# Fitting a minibinder to adenylosuccinate lyase

The surface this binder covers on adenylosuccinate lyase from Zunongwangia is mostly helical, with nonpolar and aromatic side chains set among charged ones. The binder is an 87-residue helical miniprotein. Every structure and binding outcome here is a computational prediction, and none comes from an assay.

Target sequence: MTMHAESRSNFCRLISENQTLPKLIQIIQQSSEYRLKAIVALEFYARDHWKEVISYSQVIIDISTSINSETEKRCIAKLLEKISEFQHLNSDFILSKHTLEKIASVSFGFLLDGSKTATKVFAMQSLFYVGFKIDWIHPELKAYLMQKSINSSAGFKSRSTKILKKLR

Starting binder: SMTPEERQEVREDALLKRLLNGVYIPPKVGSAEYVNKLEQLIQLDRQIRRARASGDEALVRRLEAKKRRVLKFLDRFEEYMERVRAQ

The two are predicted to dock like this:
Amino acid sequence: MTMHAESRSNFCRLISENQTLPKLIQIIQQSSEYRLKAIVALEFYARDHWKEVISYSQVIIDISTSINSETEKRCIAKLLEKISEFQHLNSDFILSKHTLEKIASVSFGFLLDGSKTATKVFAMQSLFYVGFKIDWIHPELKAYLMQKSINSSAGFKSRSTKILKKLR
Amino acid sequence: SMTPEERQEVREDALLKRLLNGVYIPPKVGSAEYVNKLEQLIQLDRQIRRARASGDEALVRRLEAKKRRVLKFLDRFEEYMERVRAQ
């Protein structure tokens, strides 16, 4: 792909004018009408700016308890998976037991409801990471995946098989 | 020197050209413009409510037309984001 010099200049100015994350959070919290769009933008923003987004983990977890649409579920499930992985791999980043249980509750909700495969895959991965700190999670996850994997989509089955091997 | 409105028009034109030509937009830049449009929509909704309360039907029609243009811009940007997400 090529860019004209003028387009590159405008592009650089757009980068320099950034209060994006605080504004997105404000919209998610205050506007039911544009909340979906703001959640989509948050997930898009997090792809390159995870270190900035991680500091809003509690806010993201709180938001997750009140979402309903499939698009919101997919975006939030992906963010919860990143939070769950980050807390597992980074001992300096500590979430309370209550917060980890909230992630687990939301993630099991996604597995048990009619969410699509991508959302369920993110959810089971979150449960895998959080389950190292909350002792009831891995047994419940294992039992559910063993039962459900038989009649599941290829994507669900692939991820569930990998997780079940690690839970042995 | 350009007014704030003229500067915004230049930014919008540049971003639209990139969206139409399939040029990669870094998530930080794209999200910032997307958020600016969301804030604009919130302000337009307030303005439309005030214009309706005052009975100014001509202003309502102008503000609603502007809102439709912002939503159309966002639709194109959302198509871009879905394409990038699938990668």
């Amino acid at each position: 792909m090529t860019m004209h010099a003028e387009s590159r200049s405008n592009f650089c100015r757009l980068i320099s004018e950034n209060q994006t994350l605080p504004k997105l959070i404000q919209i998610i919290q205050q506007s039911s009408e544009y909340r979906l769009k703001a959640i989509v933008a948050l997930e898009f923003y997090a792809r390159d700016h995870w270190k900035e987004v991680i500091s809003y983990s509690q806010v993201i977890i709180d938001i997750s308890t009140s979402i309903n649409s499939e698009t919101e579920k997919r975006c939030i499930a992906k963010l919860l998976e990143k939070i769950s992985e980050f807390q597992h791999l980074n001992s300096d980043f500590i979430l309370s037991k209550h917060t980890l249980e909230k992630i687990a509750s939301v993630s099991f909700g996604f597995l048990l409801d009619g969410s699509k495969t991508a959302t369920k895959v993110f959810a089971m991965q979150s449960l895998f990471y959080v389950g190292f700190k909350i002792d009831w999670i891995h047994p419940e996850l294992k039992a559910y995946l063993m039962q459900k994997s038989i009649n599941s989509s290829a994507g669900f089955k692939s991820r569930s098989t990998k997780i079940l091997k690690k839970l042995r | 020197s350009m007014t704030p409105e003229e500067r915004q028009e230049v930014r919008e034109d540049a971003l639209l050209k990139r969206l139409l030509n399939g040029v990669y937009i870094p998530p930080k830049v794209g999200s910032a413009e997307y958020v600016n449009k969301l804030e604009q929509l919130i302000q337009l909704d307030r303005q439309i409510r005030r214009a309706r309360a005052s009975g100014d039907e001509a202003l309502v029609r102008r503000l609603e037309a502007k809102k439709r243009r912002v939503l159309k811009f966002l639709d194109r940007f959302e198509e871009y984001m879905e394409r990038v997400r699938a990668q």

Each design makes swaps in the baseline, the best binder so far, and is compared with it. Swaps always refer to binder residues.

## Design 1

The swaps are Arg18Ser, Val23Gly and Arg85Gly. Arg18 rests on target Phe11, and Val23 has no steady contact. Arg85 forms a salt bridge with target Glu43 but also sits near the target's positive Arg47 and Arg74.

Here's the takeaway: predicted binding improves, and this becomes the baseline. Ser18 and Gly23 have no steady target contacts, Gly85 only grazes the surface, and binder Met81 gains a backbone hydrogen bond to target Arg47. Relief of charge repulsion may help, though no swap is isolated.

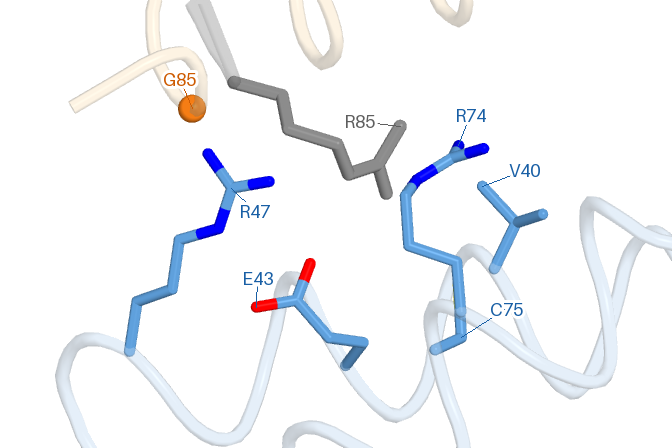
Arg85Gly near target Glu43, Arg47 and Arg74, with the old side chain gray, the new one orange and target residues blue. Here and below, any dashes link polar atoms that lie close in one sampled model; the text goes by what most predictions agree on, which may be fewer bonds.

## Design 2

Next come Tyr24Lys, Lys28Thr, Val35Asn and Val84Tyr. On the target, Lys28 contacts His49, and Val35 lies against Lys23 and Leu24. Tyr24 and Val84 only brush the surface.

This binder is predicted to bind far more weakly than the baseline. No reliable pose emerges, so there are no new contacts to read. Putting polar asparagine against target Leu24 is one plausible cost.

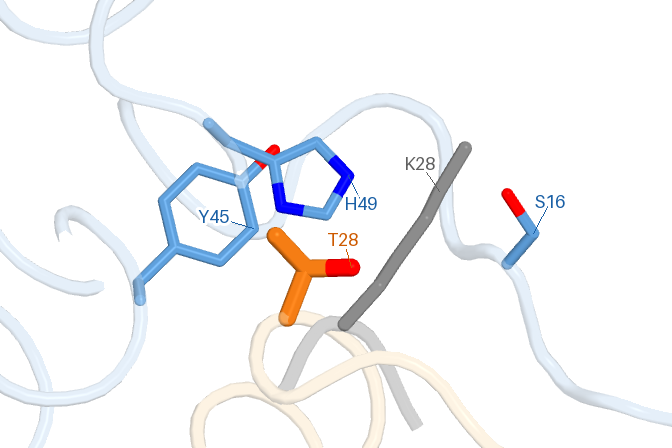
Lys28Thr, laid onto the earlier pose, with target Ser16, Tyr45 and His49.

## Design 3

This design combines Ala14Tyr, Leu74Glu and Glu78Asp. Ala14 grazes target Ser7 and Leu74 grazes target Lys37, with which Glu78 forms a salt bridge.

The computed call: far worse. The binder shifts, and none of the new residues holds a steady contact. Aspartate keeps glutamate's charge but is a carbon shorter, so it may not reach the lysine.

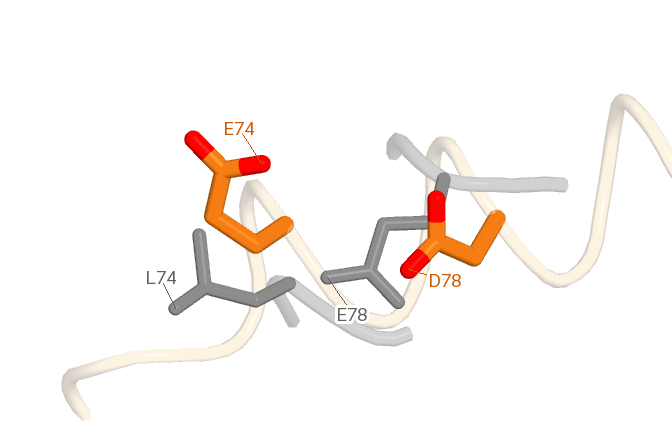
Glu78Asp and Leu74Glu, with the old binder laid onto the new pose and no target residue close enough to draw.

## Design 4

Here the swaps are Glu39Arg, Lys67Met, Leu74Ala and Tyr80Phe. Glu39 pairs with target Lys23, and Tyr80 sits on target Phe44. Lys67 and Leu74 make only glancing contact.

Adding these should make binding much weaker, and the prediction yields no dependable pose. Arg39 would put a positive charge beside target Lys23, a possible culprit among several.

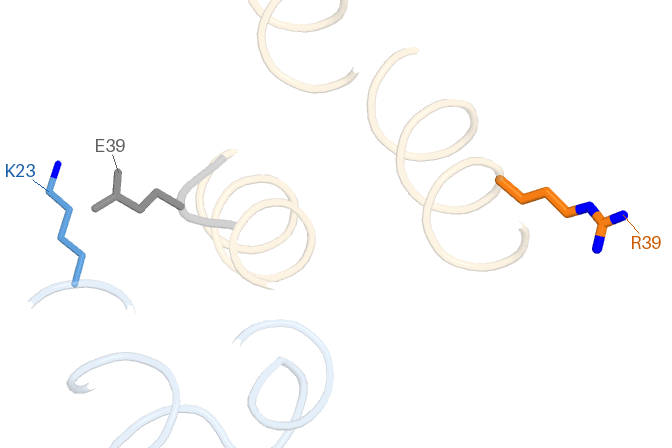
Glu39Arg, laid onto the earlier pose, beside target Lys23.

## Design 5

Now we have Glu33Trp and Gly85Ala. Binder Glu33 has no steady partner, while Gly85 skims target Arg47 and Lys78.

The takeaway is that predicted binding improves, so both swaps join the baseline. Trp33 settles on target Phe11 and Ile15, and the binder's first helix gains contacts through Glu12 and Leu15. A broad aromatic ring suits that greasy patch. Ala85 still only skims target Arg47, but it could contribute by steadying its helix.

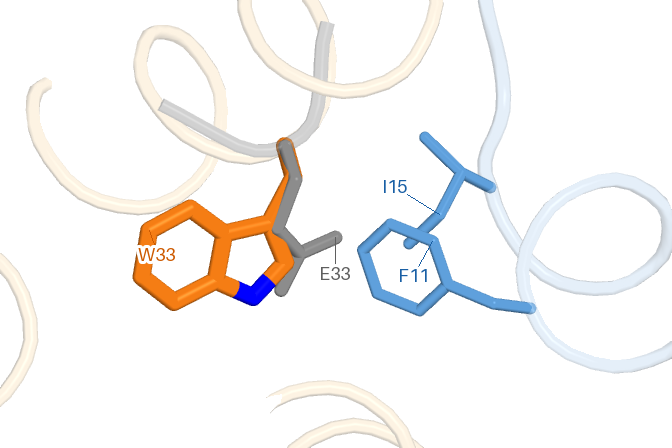
Glu33Trp with target Phe11 and Ile15.

## Design 6

This one carries Leu19Ala, Leu38Arg, Leu41Gln and Glu78Asp. On the target, Leu19 covers His4, Ser7, Arg8 and Phe11; Leu38 nestles among Ile27, Tyr34, Lys37 and Ala38; Leu41 meets Tyr34; and Glu78 pairs with Lys37.

The modelled binder binds far more weakly than the baseline, with no trustworthy pose. Trading leucines for small, polar or charged residues probably strips away nonpolar packing, and Arg38 would face a lysine in a largely oily pocket.

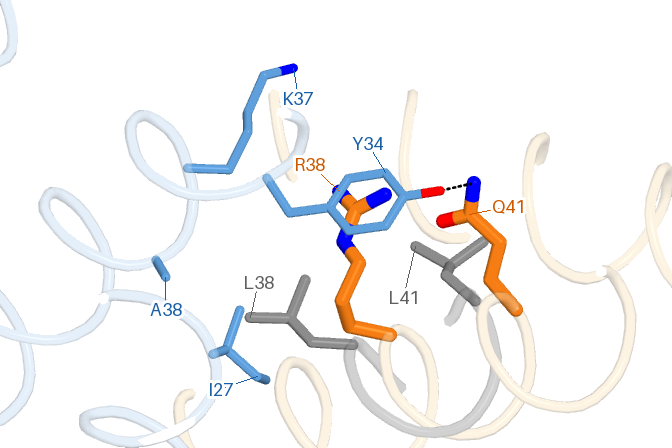
Leu38Arg and Leu41Gln with target Ile27, Tyr34, Lys37 and Ala38.

## Design 7

The swaps are Leu15Arg, Glu39Ala and Ile42Leu. Leu15 lies on target Ser7, Asn10 and Phe11, Glu39 pairs with target Lys23, and Ile42 touches target Ile27 and Tyr34.

Our predicted call: far worse. In a shifted pose, Arg15 has no steady partner, Ala39 meets target Phe11, and Leu42 keeps only target Tyr34. Losing anchors on both the first and second helices may be what lets the binder slide.

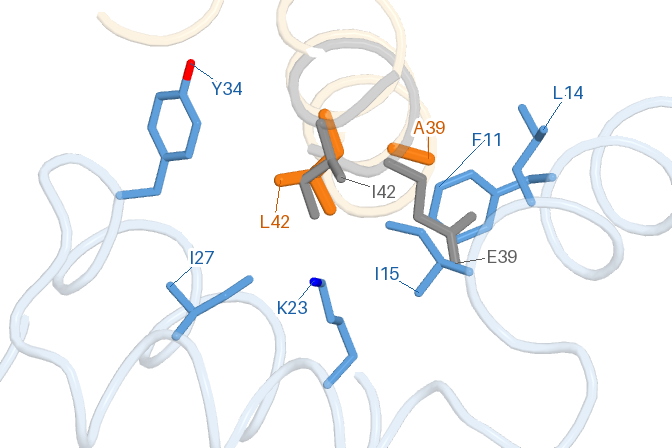
Ile42Leu and Glu39Ala, with the old binder laid onto the new pose, near target Phe11, Lys23, Ile27 and Tyr34.

## Design 8

Next are Leu41Ala and Met81Gln. Leu41 leans on target Tyr34. Met81 lies across target Val40 and Phe44, with a backbone hydrogen bond to target Arg47.

Adding the pair should make binding weaker, so the baseline stays. The pose moves: binder Ala41 still reaches target Tyr34, but Gln81 keeps only target Phe44. Both swaps reduce nonpolar surface, which likely loosens the fit.

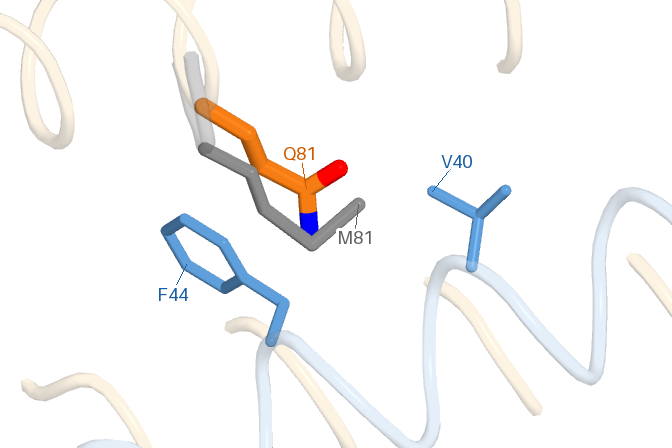
Met81Gln with target Val40 and Phe44.

## Design 9

Ser31Leu comes alone. Ser31 sits against target Tyr45 and hydrogen-bonds to its backbone.

The takeaway for Ser31Leu: computed binding improves, giving a new baseline. Leu31 reaches target Thr20, Leu24, Ala41 and Tyr45. The pose adjusts, costing some first-helix contacts while binder Tyr34 gains a hydrogen bond to the backbone of target Lys37. The credit belongs to this swap, apparently because filling a nonpolar hollow is worth more than serine's hydrogen bond.

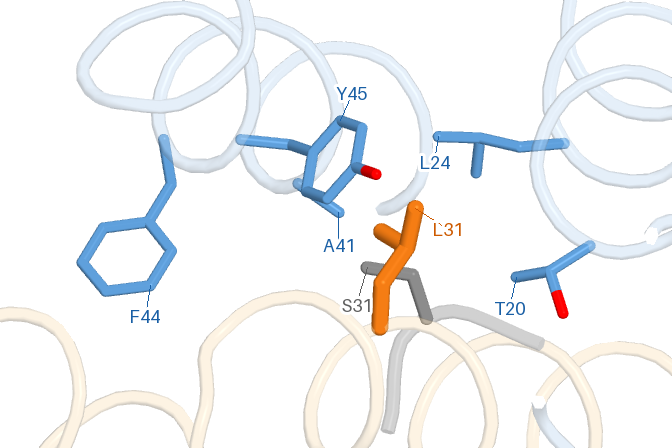
Ser31Leu among target Thr20, Leu24, Ala41, Phe44 and Tyr45.

## Design 10

This design brings Pro27Val, Val35Ala and Leu74Arg. On the target, Pro27 touches Tyr45 and His49, Val35 spans Thr20, Lys23 and Leu24, and Leu74 grazes Lys37.

It is expected to bind more weakly than the baseline. As the pose shifts, Val27 moves to target Phe44, Ala35 loses target Thr20, and binder Leu31 slips off target Thr20 and Leu24. Binder Arg74 lands beside target Lys37, so thinner packing and repulsion may both matter.

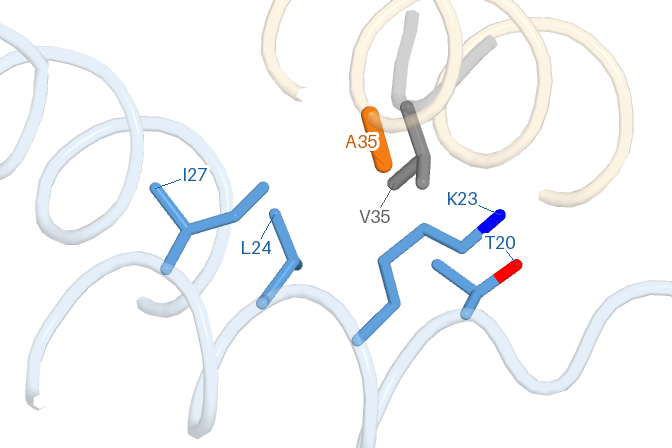
Val35Ala with target Thr20, Lys23, Leu24 and Ile27.

## Design 11

Here we have Lys28Glu, Leu31Gln, Leu41Asp and Leu71Ile. Lys28 forms a salt bridge with target Glu52, Leu31 fills its hollow, Leu41 contacts target Tyr34, and Leu71 brushes target Lys37.

The modelled call: far worse. The binder shifts, Glu28 loses the salt bridge, and Gln31 contacts only target Phe44 and Tyr45. Asp41 hydrogen-bonds to target Tyr34 but sits near target Glu33, while Ile71 stays marginal. Mismatched charges and lost nonpolar packing probably add up.

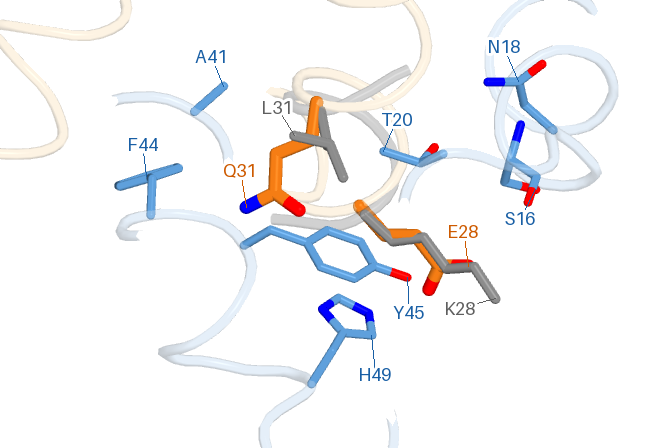
Leu31Gln and Lys28Glu near target Thr20, Phe44, Tyr45 and His49.

## Design 12

The swaps are Ala14Met, Ala32Leu, Leu38Ile and Asp45Arg. Ala14 has no steady contact, and Ala32 skims target Leu14, Ile15 and Thr20. Leu38 fits against target Ile27, Lys37 and Ala38. Asp45 hydrogen-bonds to target Tyr34, close to target Glu33.

Together they should make binding much weaker. Met14 and Leu32 add little contact, and Ile38 trades target Lys37 and Ala38 for target Tyr34. Arg45 gains a salt bridge with target Glu33 but gives up the hydrogen bond. The new charge pair seemingly cannot offset the disturbed packing.

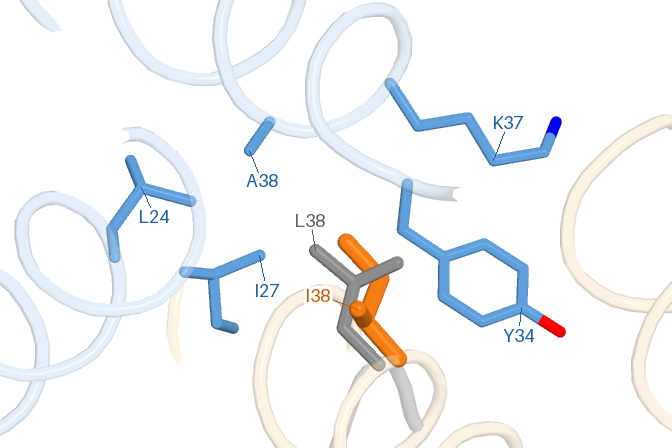
Leu38Ile with target Leu24, Ile27, Tyr34, Lys37 and Ala38.

## Design 13

Val35Tyr is the only swap. Val35 rests on target Thr20, Lys23 and Leu24.

Here's the takeaway: predicted binding deteriorates, and valine stays. Tyr35 keeps those neighbors and adds target Leu14 and Ile27, but the pose shifts and binder Leu15 leaves target Phe11. The ring may be too bulky here; touching more residues need not mean a better fit.

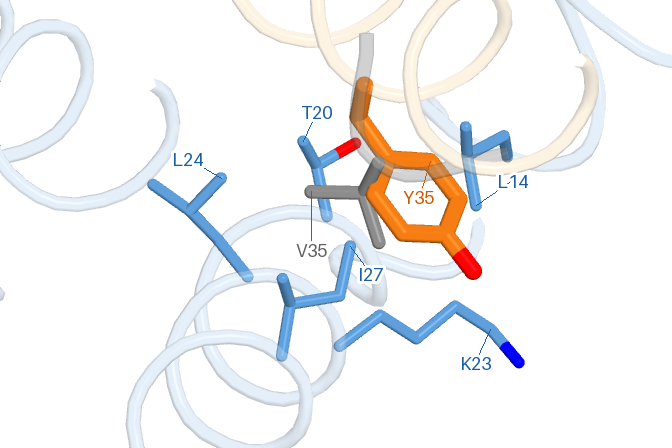
Val35Tyr with target Leu14, Thr20, Lys23, Leu24 and Ile27.

## Design 14

Next come Leu31Thr and Ala32Ile. Leu31 contacts target Thr20, Leu24, Ala41 and Tyr45, while Ala32 skims target Leu14, Ile15 and Thr20.

This binder is predicted to bind more weakly than the baseline. Thr31 no longer reaches target Leu24 or Ala41. Ile32 meets target Glu17 and Thr20, while binder Val29 loses target Phe11 and Ile15. A shorter, more polar residue probably serves the hollow less well, though isoleucine may share the blame.

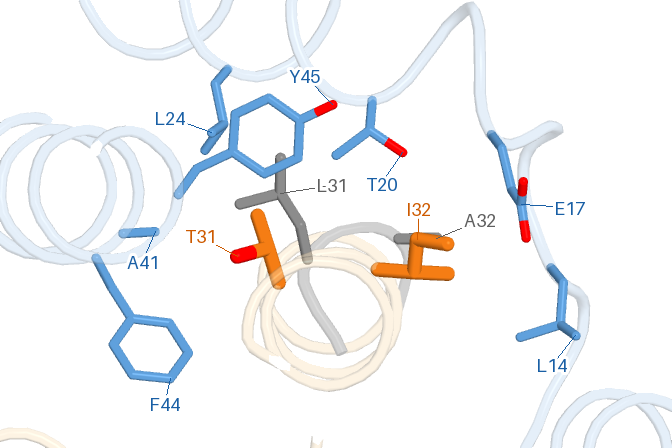
Leu31Thr and Ala32Ile near target Glu17, Thr20, Leu24, Ala41 and Tyr45.

## Design 15

This design combines Leu15Glu, Ser18Arg, Leu74Val and Val84Lys. Leu15 touches target Phe11, Ser18 has no steady partner, Leu74 grazes target Lys37, and Val84 sits on target Phe44.

The computed call: better, and all the swaps carry forward. Glu15 keeps target Phe11 and adds a hydrogen bond to target Ser7. Val74 settles against target Lys37, Lys84 stays on target Phe44, and the restored Arg18 has no steady contact. Binder Asp75 loses a salt bridge to target Lys37. The new hydrogen bond and closer packing may help, but their shares are unknown.

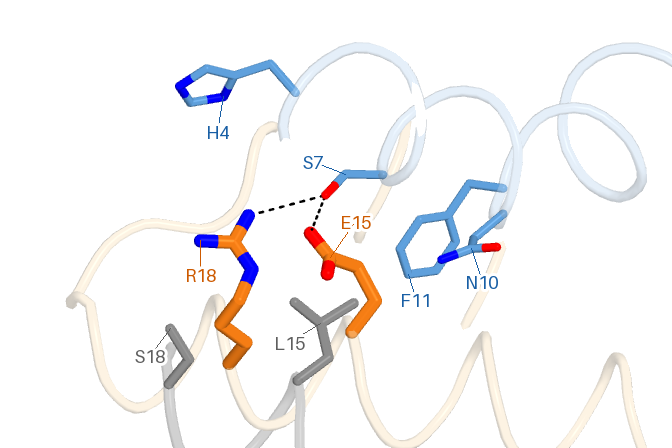
Leu15Glu and Ser18Arg near target His4, Ser7, Asn10 and Phe11.

## Design 16

The swaps are Leu31Val, Arg52Lys, Val74Ala and Ala85Arg. Leu31 occupies its hollow, Arg52 has no steady contact, Val74 touches target Lys37, and Ala85 makes a backbone hydrogen bond to target Arg47.

Adding these should leave binding about the same, so the baseline stands. Val31 contacts target Thr20, Phe44 and Tyr45, Lys52 and Ala74 lack steady partners, and Arg85 sits near target Arg47 and Arg74. The contacts don't explain why this costs so little.

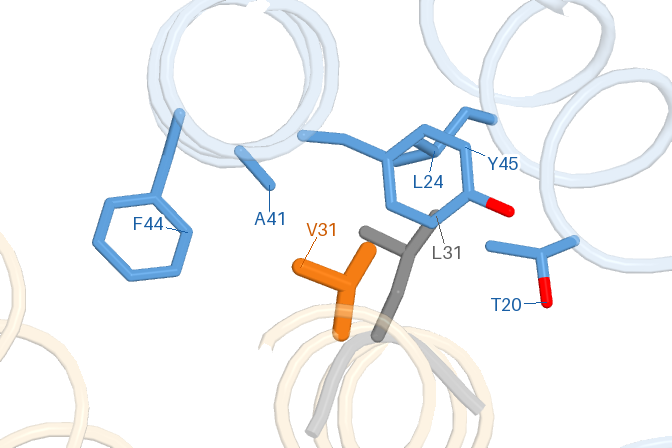
Leu31Val with target Thr20, Leu24, Ala41, Phe44 and Tyr45.

## What this target wants

Design 15 is the best overall, with a confidently modelled interface and far better predicted binding than the start.

Final binder: SMTPEERQEVREDAELKRLLNGGYIPPKVGLAWYVNKLEQLIQLDRQIRRARASGDEALVRRLEAKKRRVLKFVDRFEEYMERKAAQ

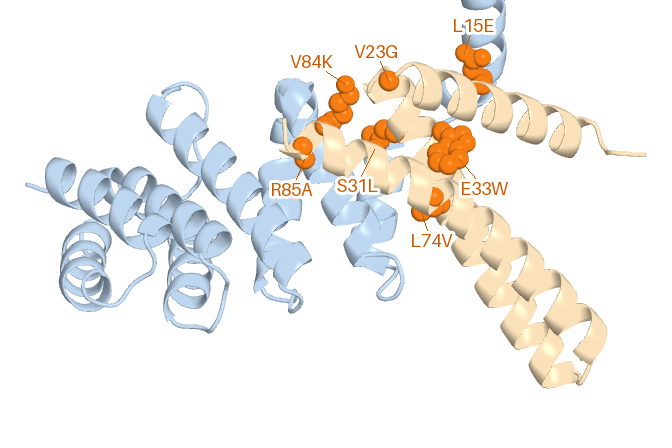
The final complex, with the target pale blue, the binder pale orange and side chains that differ from the start as orange spheres.

The predictions favor a nonpolar face on the binder's second helix. Leu31, in the hollow by target Leu24 and Ala41, has the clearest support, although valine there is tolerated alongside other swaps. Position 35 seems to suit a compact nonpolar residue such as valine. Binder Leu38, Leu41 and Ile42 cover the patch around target Ile27 and Tyr34. On the flanks, binder Trp33 covers target Phe11, and binder Tyr80 and Met81 cover target Phe44.

Around that core, the favored design pairs binder Lys28 with target Glu52 and binder Glu78 with target Lys37, while binder Glu15 and Asp45 hydrogen-bond to target Ser7 and Tyr34.

The predictions argue against tyrosine at binder position 35. More tentatively, since these swaps come in groups, they disfavor polar residues at 31, 38 and 41, reversed charges at 28 and 39, and shortening Glu78 to aspartate.